Scientist: The target is a beta-hydroxyacyl-ACP dehydratase from Hyphomicrobiales, possibly just one domain of it. The site combines a strand near the N terminus, the end of a helix, and a helix-and-loop stretch near the C terminus.

Target sequence: MRLEYFQMLDGIERLDTAGSICAIASVPAASSVFEGHFPGHPIVPGVLLLETMAQASGYMLLALDGFRRMPFFAKATEVNFRSFVRPGDRLSIEAERVHDGSGYVVTRGTIRRGGARVCDAQMMFRLVAFPSPELERHVRSEGVRLSFLSPAEASDG

Starting nanobody sequence: DVQLVESGGGLVQPGGSLRLSCAASGRTFSDYAMGWFRQAPGKEREFVVAINFNGLRYDAVSLEGRFTISRDNAKNTVYLQINSLRPEDTAVYYCASTRTGNVRKLIDPEYYDYWGQGTLVTVSS

Modelled complex:
């Protein structure tokens, strides 16, 4: 994880073609986020845990769609923060598609540490055209980093 | 060219397990995503599982997690662990390789460049 850059996922372990994903992330020992949150007591902000589940959902939807459309994070409901996440924690992030509507997808996300659930949420995404070629290239380059695309496929857009 | 050789097929009882291997030779193994397909008598080849360049796994949900793919890049080998075998798992199992990471292509046999000859798995009841 690079918290200050909102790069929340370190890797993807599995994608089920029916609509579930398993991702991994390790919380860094140091980050500028921890300097402010909180001095002497570093804790990952809950909103970044929500963003982590949203990125897992978003990349699942991108991969299943062939990177044709961008998932726009439109809503979160039933967000539960159950325990603190600290530097050095190793996280597993699971997301699953629970409803596929006309132009909308609902997912459920869960973050675990050592099998214990640390947070979970329901999220809603709109599938929209990429707003710009620059954003599409960035999203595809992240797709290569996370192994959803080959380097040659980063330029297919 | 890439050559792929499957092994580990055979006759097993229902509820048993098998581990299939796919040895790759030729071009750099790490540039390829690897897939397992199967073909039962009188049926079309169907997607089982795939693993891409750095270990991302793709599963067919219809197989209920009984099929686990792994890769060993140092040995240029892909493995398929099959657990809780059922008579309907009887098929010829094929290893294949492709350069795509795109899941919509990974599930489609037409996007695979190189194929093994297959190894027969028979589950007798």
């Amino acid at each position: 994880m690079r918290l200050e850059y909102f790069q929340m996922l370190d890797g993807i372990e599995r994608l089920d073609t029916a609509g579930s994903i398993c991702a991994i992330a390790s919380v860094p020992a140091a980050s500028s986020v921890f300097e402010g949150h909180f001095p002497g007591h570093p804790i990952v902000p809950g909103v970044l845990l929500l963003e982590t589940m949203a990125q897992a959902s978003g990349y699942m939807l991108l991969a299943l769609d062939g990177f044709r459309r961008m998932p726009f994070f439109a809503k979160a409901t039933e967000v539960n923060f159950r325990s603190f996440v600290r530097p050095g924690d190793r996280l597993s992030i699971e997301a699953e598609r629970v409803h596929d509507g006309s132009g909308y997808v609902v997912t459920r996300g869960t973050i675990r540490r050592g099998g214990a659930r640390v947070c979970d949420a329901q999220m809603m995404f709109r599938l929209v055209a990429f707003p710009s070629p620059e954003l599409e290239r960035h999203v595809r380059s992240e797709g290569v980093r996370l192994s959803f695309l080959s380097p040659a496929e980063a330029s297919d857009g | 060219d890439v050559q792929l050789v499957e092994s580990g097929g055979g006759l097993v009882q229902p509820g048993g397990s098998l581990r299939l291997s796919c040895a790759a030779s030729g071009r750099t193994f790490s540039d390829y995503a690897m897939g397992w397909f199967r073909q039962a008598p009188g049926k079309e080849r169907e997607f089982v599982v795939a693993i891409n360049f750095n270990g991302l796994r793709y599963d067919a949900v219809s197989l209920e997690g009984r099929f686990t793919i792994s890769r060993d890049n140092a040995k240029n080998t892909v493995y398929l662990q099959i657990n809780s075998l059922r008579p309907e798992d009887t098929a010829v199992y094929y290893c294949a390789s492709t350069r795509t990471g795109n899941v919509r292509k990974l599930i489609d046999p037409e996007y695979y460049d190189y194929w093994g000859q297959g190894t027969l798995v028979t589950v007798s009841s």

Numbering runs sequentially along each chain, without an antibody scheme. How does the nanobody sit?

Colleague: Every structure and outcome here is a model's prediction, not a measurement. CDR2 pairs its backbone with the target's strand around Glu13 and Leu15, and also reaches target Ser147. CDR3 meets the target at Leu64, Phe148 and Glu153. Each mutant is compared with the parent, meaning the best design so far.

Scientist: What happens with tyrosine in place of the binder's Phe53 and aspartate in place of Gly101?

Colleague: That mutant is predicted to bind far worse. In the parent, Phe53 rests against target Ser150, and the backbone of Gly101 hydrogen-bonds to target Glu153. Aspartate could repel that glutamate, but the mutant has no reliable pose, and neither edit is isolated.

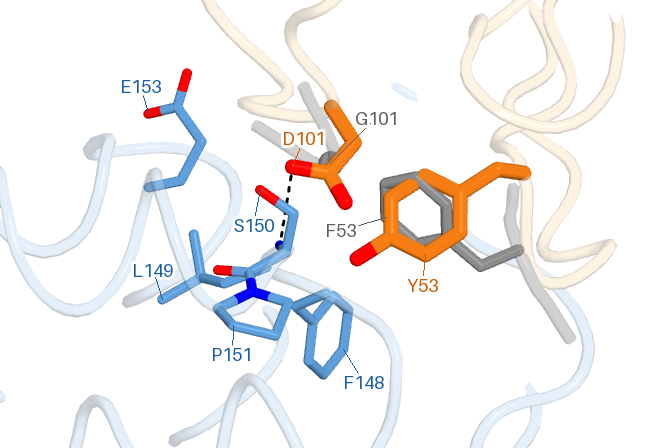
Tyrosine in place of Phe53 and aspartate in place of Gly101 near target Ser150 and Glu153, with old side chains gray, new ones orange and target residues blue. These views use one predicted model apiece and draw its polar contacts as dashes; the discussion ignores those that don't recur across predictions.

Scientist: And arginine in place of Asn54?

Colleague: It is expected to hurt. Asn54 hydrogen-bonds to target Ser147, and the much longer arginine may be unable to reproduce that bond in these surroundings. Its own contacts are uncertain.

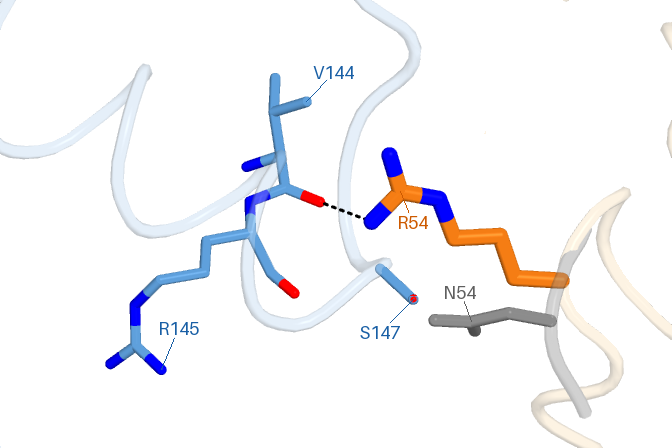
Arginine in place of Asn54, beside target Val144, Arg145 and Ser147.

Scientist: How about tyrosine in place of Asn52, tryptophan in place of Asn54 and glutamate in place of Leu56?

Colleague: Predicted binding is much worse. Both asparagines hydrogen-bond to target Ser147, while Leu56 nestles into a patch that includes target Ile12 and Phe148. No dependable pose emerges, though large rings might crowd the serine, and burying a carboxylate among hydrophobic groups is usually costly.

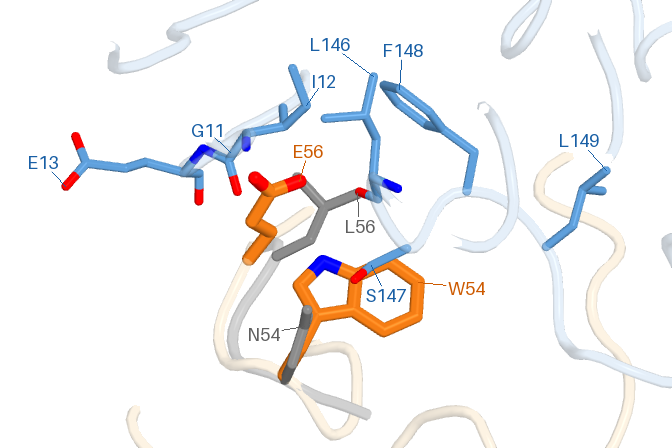
Tryptophan in place of Asn54 and glutamate in place of Leu56, overlaid on the parent's pose near target Ile12, Ser147 and Phe148.

Scientist: In CDR3, what about serine in place of Arg99 and arginine in place of Thr100?

Colleague: Together they are expected to hurt badly. Arg99 only grazes target Ser150, whereas Thr100 hydrogen-bonds to target Glu153. Arginine might seem a natural partner for that glutamate, but the mutant cannot be placed with confidence, and the contacts leave the drop unexplained.

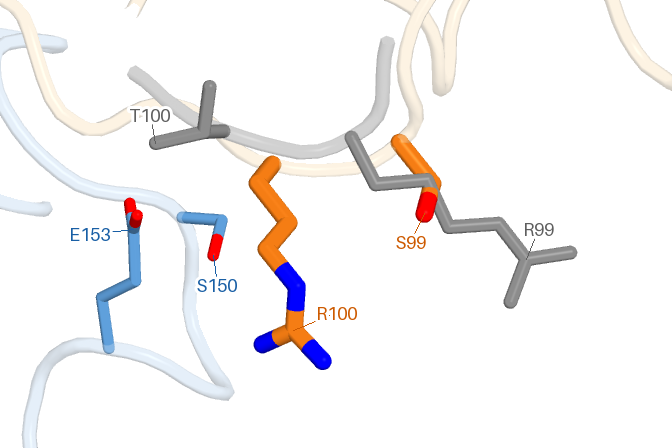
Serine in place of Arg99 and arginine in place of Thr100, overlaid on the parent's pose by target Ser150 and Glu153.

Scientist: Suppose arginine in place of Asn54 comes with threonine in place of Ile107.

Colleague: This mutant is predicted to bind worse. Ile107 hardly reaches target Thr17, so it has little contact to lose. The pose is unclear, but the result resembles that of Arg54 alone.

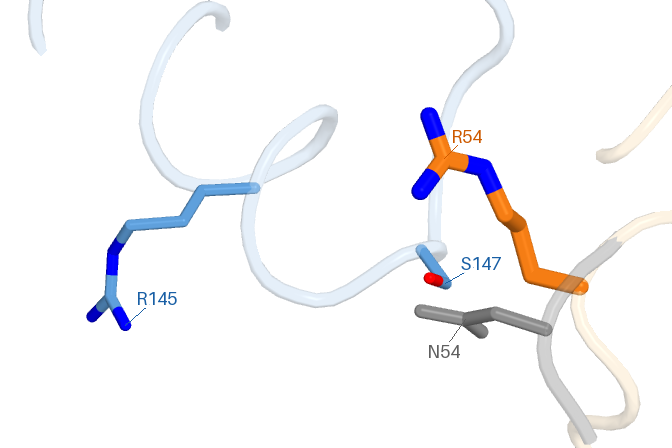
Arginine in place of Asn54, with target Arg145 and Ser147.

Scientist: What do arginine in place of Gly55 and aspartate in place of Arg57 do?

Colleague: They are expected to hurt a great deal. Gly55 just brushes target Glu13, and Arg57 pairs backbone to backbone with target Glu13 and Leu15. Glycine permits unusual turns and aspartate is a poor strand former, so either edit might disturb the pairing. There is no trustworthy pose to confirm that.

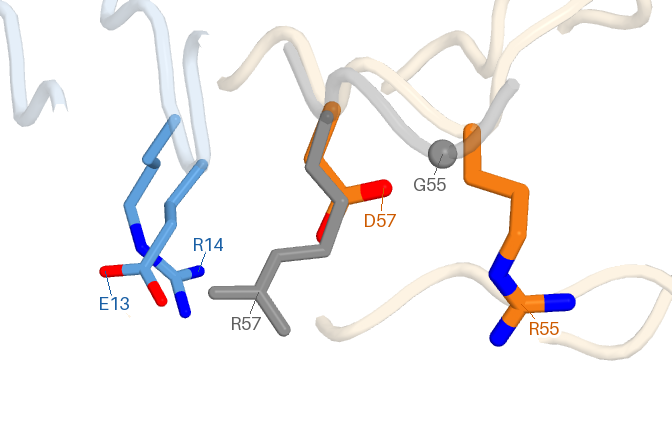
Arginine in place of Gly55 and aspartate in place of Arg57, near target Glu13 and Arg14.

Scientist: And isoleucine in place of Leu56?

Colleague: Predicted binding is about the same, so the parent stays. Leucine touches target Ile12, Glu13, Arg14, Ser147 and Phe148, while isoleucine keeps Ile12 and Ser147. A hydrophobic side chain of this size seems sufficient even with a narrower footprint.

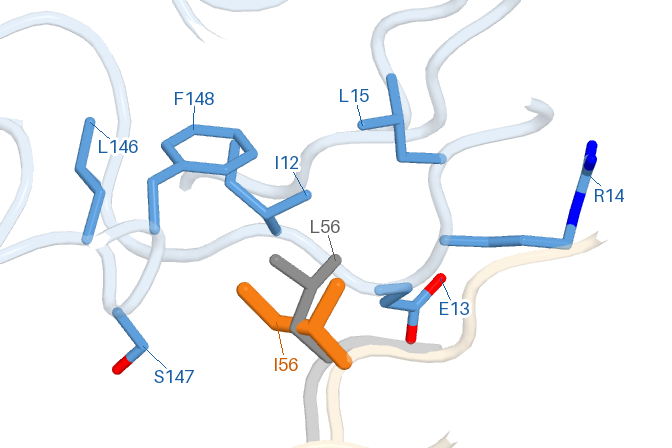
Isoleucine in place of Leu56, among target Ile12, Ser147 and Phe148.

Scientist: What about arginine in place of Asn54 with serine in place of Thr100?

Colleague: The pair is expected to hurt. It alters the residues that hydrogen-bond to target Ser147 and Glu153. Serine keeps a hydroxyl, but with the pose unresolved and Arg54 unfavorable alone, its own effect is unclear.

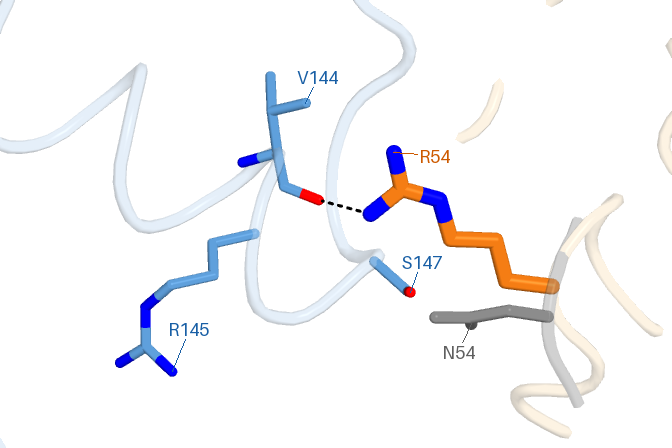
Arginine in place of Asn54, alongside target Val144, Arg145 and Ser147.

Scientist: How does phenylalanine in place of Arg57 fare with glutamate in place of Tyr58?

Colleague: The mutant is predicted to bind far worse. In the parent, Arg57 pairs with the target's strand and Tyr58 lies against target Leu15. Glutamate would probably cover that leucine poorly, although no firm pose shows what either new residue does.

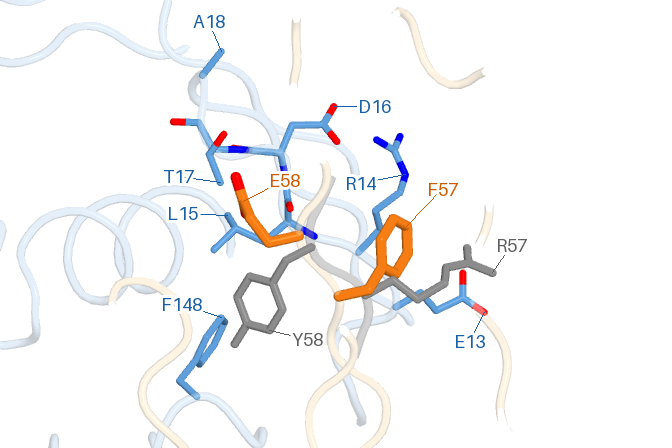
Phenylalanine in place of Arg57 and glutamate in place of Tyr58, overlaid on the parent's pose along target Glu13 to Ala18.

Scientist: Take serine in place of Gly101, glycine in place of Asn102 and serine in place of Ile107.

Colleague: Those edits are expected to hurt. The backbones of Gly101 and Asn102 bond to target Glu153 and Phe148, respectively, while Ile107 is peripheral. Moving the glycine could change the loop shape that presents those backbone groups, but the new arrangement is uncertain.

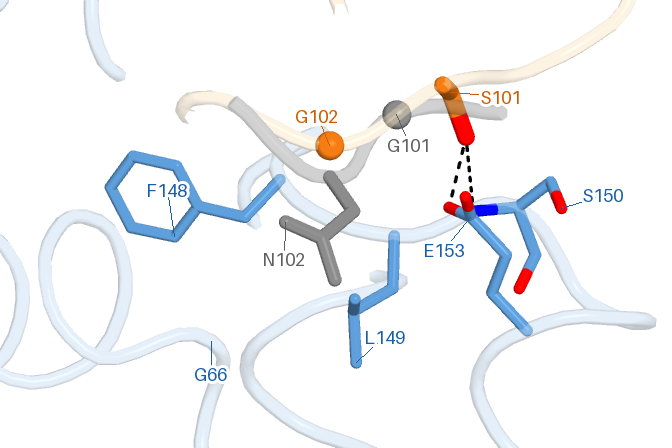
Serine in place of Gly101 and glycine in place of Asn102, near target Phe148 and Glu153.

Scientist: What about serine in place of Asn52, arginine in place of Asn54 and isoleucine in place of Leu56?

Colleague: This mutant is predicted to bind better and becomes the parent. Ser52 gives up asparagine's bond to the backbone of target Ser147 and only skims that residue. Arg54 leans on the same serine instead of bonding to it, and Ile56 contacts target Ile12, Ser147 and Phe148.

Alone, Arg54 is unfavorable and Ile56 neutral, so context appears to matter. Perhaps the smaller Ser52 makes room for arginine, but no mutant isolates it, and the contacts offer no clear explanation.

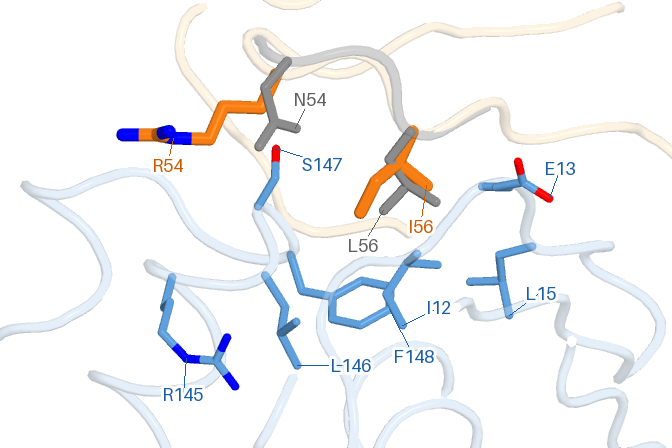
Arginine in place of Asn54 and isoleucine in place of Leu56, by target Ile12, Ser147 and Phe148.

Scientist: On that parent, what about tryptophan in place of Phe53, serine in place of Arg57 and phenylalanine in place of Gly101?

Colleague: Binding is predicted to be much worse, with no settled pose. The edits fall on residues that meet target Ser150, the strand and Glu153. Added bulk may crowd the target's C-terminal stretch, but the blame cannot be divided.

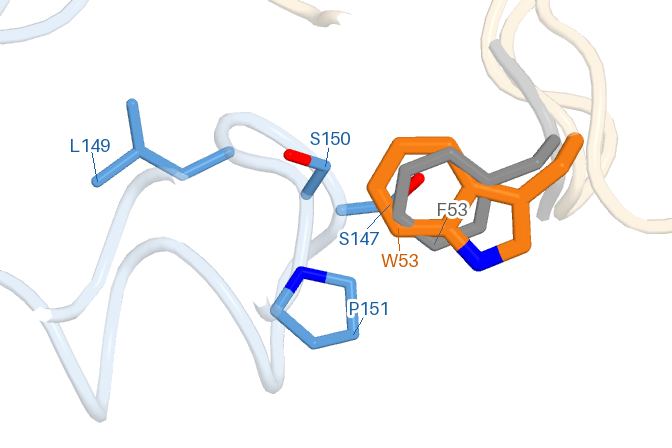
Tryptophan in place of Phe53, overlaid on the parent's pose near target Ser147, Leu149 and Ser150.

Scientist: And glutamine in place of Arg104?

Colleague: That edit is expected to help, and it is carried forward. Arg104 lies against target Leu64 and Asp65, but also close to the positive charge of target Arg68. Glutamine hydrogen-bonds to the backbone of Leu64, and being neutral, it probably relieves the repulsion. Elsewhere, binder Phe53 shifts from target Ser150 to Ser147, which binder Ile56 no longer contacts.

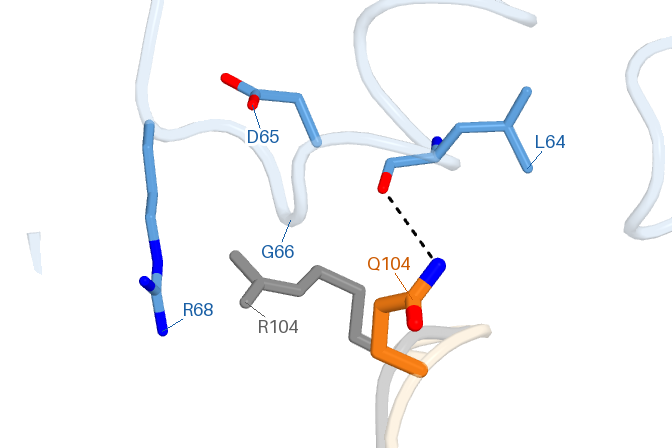
Glutamine in place of Arg104, beside target Leu64, Asp65 and Arg68.

Scientist: What comes of glycine in place of Asp59 and serine in place of Asn102?

Colleague: The mutant is predicted to bind better, so both edits stay. Gly59 loses aspartate's backbone bonds to target Leu15 and Thr17. Ser102 keeps the backbone pairing with target Phe148 and adds bonds to target Glu153 through both backbone and side chain.

Meanwhile, binder Phe53 gains contact with target Leu149 and Ser150, and Gln104 bonds to the backbone of target Ala63. Binder Tyr58 leaves target Phe148, and Thr100 loses its bond to Glu153. The new bonds may outweigh the losses, though neither edit can take sole credit.

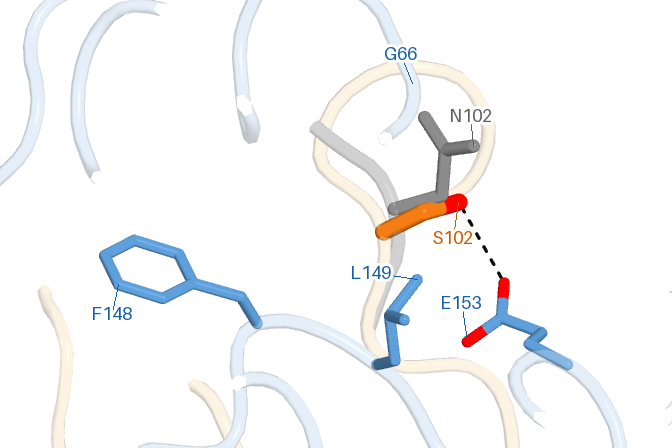
Serine in place of Asn102, with target Phe148, Leu149 and Glu153.

Scientist: How about tyrosine in place of Phe53 with leucine in place of Thr100?

Colleague: They are expected to help, giving a new parent. Tyr53 retains the ring's contacts with target Ser147, Leu149 and Ser150, and its hydroxyl bonds to the backbone of target Val144 and Leu149. Leu100 settles against target Glu153, which threonine scarcely reaches by this stage. Either could contribute. Tyr53 also appears in the unfavorable mutant with Asp101, suggesting that the trouble there lies with the aspartate or the different surroundings.

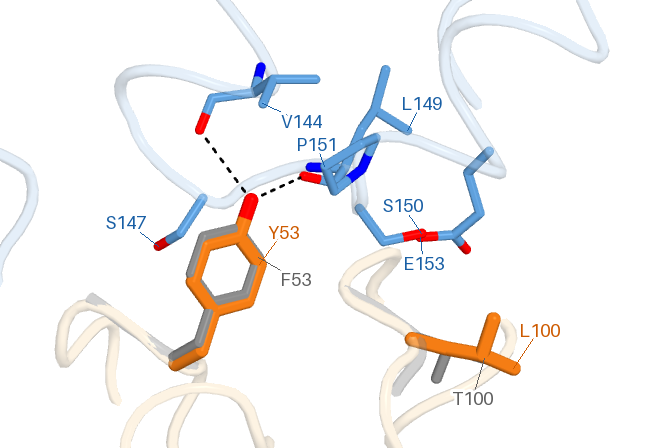
Tyrosine in place of Phe53 and leucine in place of Thr100, near target Val144, Leu149 and Glu153.

Scientist: What about valine in place of Ile56 and glutamate in place of Arg57?

Colleague: That mutant is predicted to bind far worse. Valine keeps target Ile12 but loses Arg14 and Phe148. Yet Glu57 preserves the strand pairing and turns a like-charge approach to target Arg14 into a salt bridge. Binder Tyr58 also regains target Phe148, and Gly59 bonds to the backbone of target Leu15 and Thr17. Thinner packing at binder position 56 may matter, but the contacts do not account for so large a drop.

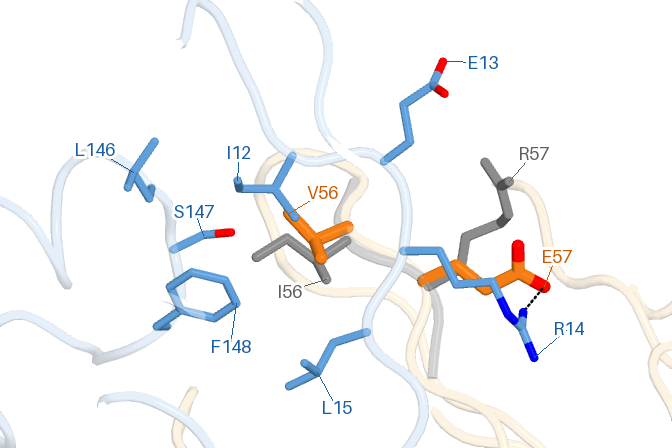
Valine in place of Ile56 and glutamate in place of Arg57, by target Ile12, Arg14 and Phe148.

Scientist: And glutamine in place of Arg54 with isoleucine in place of Leu100?

Colleague: These are expected to hurt. In this parent, Arg54 hydrogen-bonds to the backbone of target Arg145. The shorter glutamine lacks that bond, though it still touches target Ser147. Isoleucine meets target Glu153 as leucine does, so the lost bond is a plausible cause, without being isolated.

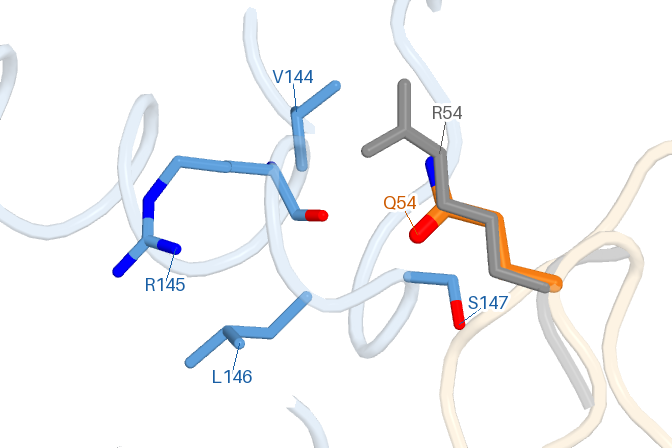
Glutamine in place of Arg54, beside target Arg145 and Ser147.

Scientist: Which design comes out best overall?

Colleague: It is the parent carrying Ser52, Tyr53, Arg54, Ile56, Gly59, Leu100, Ser102 and Gln104. It is predicted to bind far better than the starting nanobody, and its interface is modelled with confidence.

Its sequence: DVQLVESGGGLVQPGGSLRLSCAASGRTFSDYAMGWFRQAPGKEREFVVAISYRGIRYGAVSLEGRFTISRDNAKNTVYLQINSLRPEDTAVYYCASTRLGSVQKLIDPEYYDYWGQGTLVTVSS

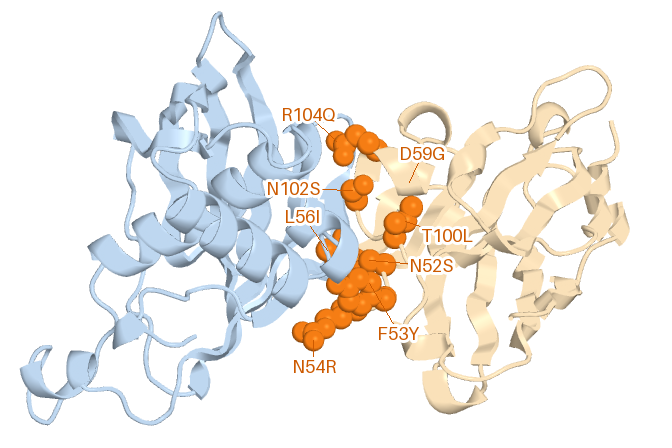
The whole final complex, with the target pale blue, the binder pale orange and side chains that differ from the start as orange spheres.

Scientist: So what does this target want from a binder?

Colleague: Along the target's strand, the predictions favor backbone pairing through binder Arg57, flanked by leucine or isoleucine at 56 and by Tyr58 over target Leu15. Around target Ser147, they favor a combination of a small serine at binder position 52, tyrosine at 53 and arginine at 54, with the latter two reaching the target's backbone.

In CDR3, they favor surrounding target Glu153 with Leu100 for packing, Gly101 and Ser102 for hydrogen bonds, and Lys105 for a salt bridge. Binder position 104, near target Arg68, does better with a neutral amide than with arginine.

They argue against a charged or smaller residue at binder position 56, and against replacing Arg57 or Gly101, although all of those warnings come from combined edits. They also discourage judging an edit by one contact: a new salt bridge can accompany much worse predicted binding, and Arg54 looks favorable only in the company of other edits.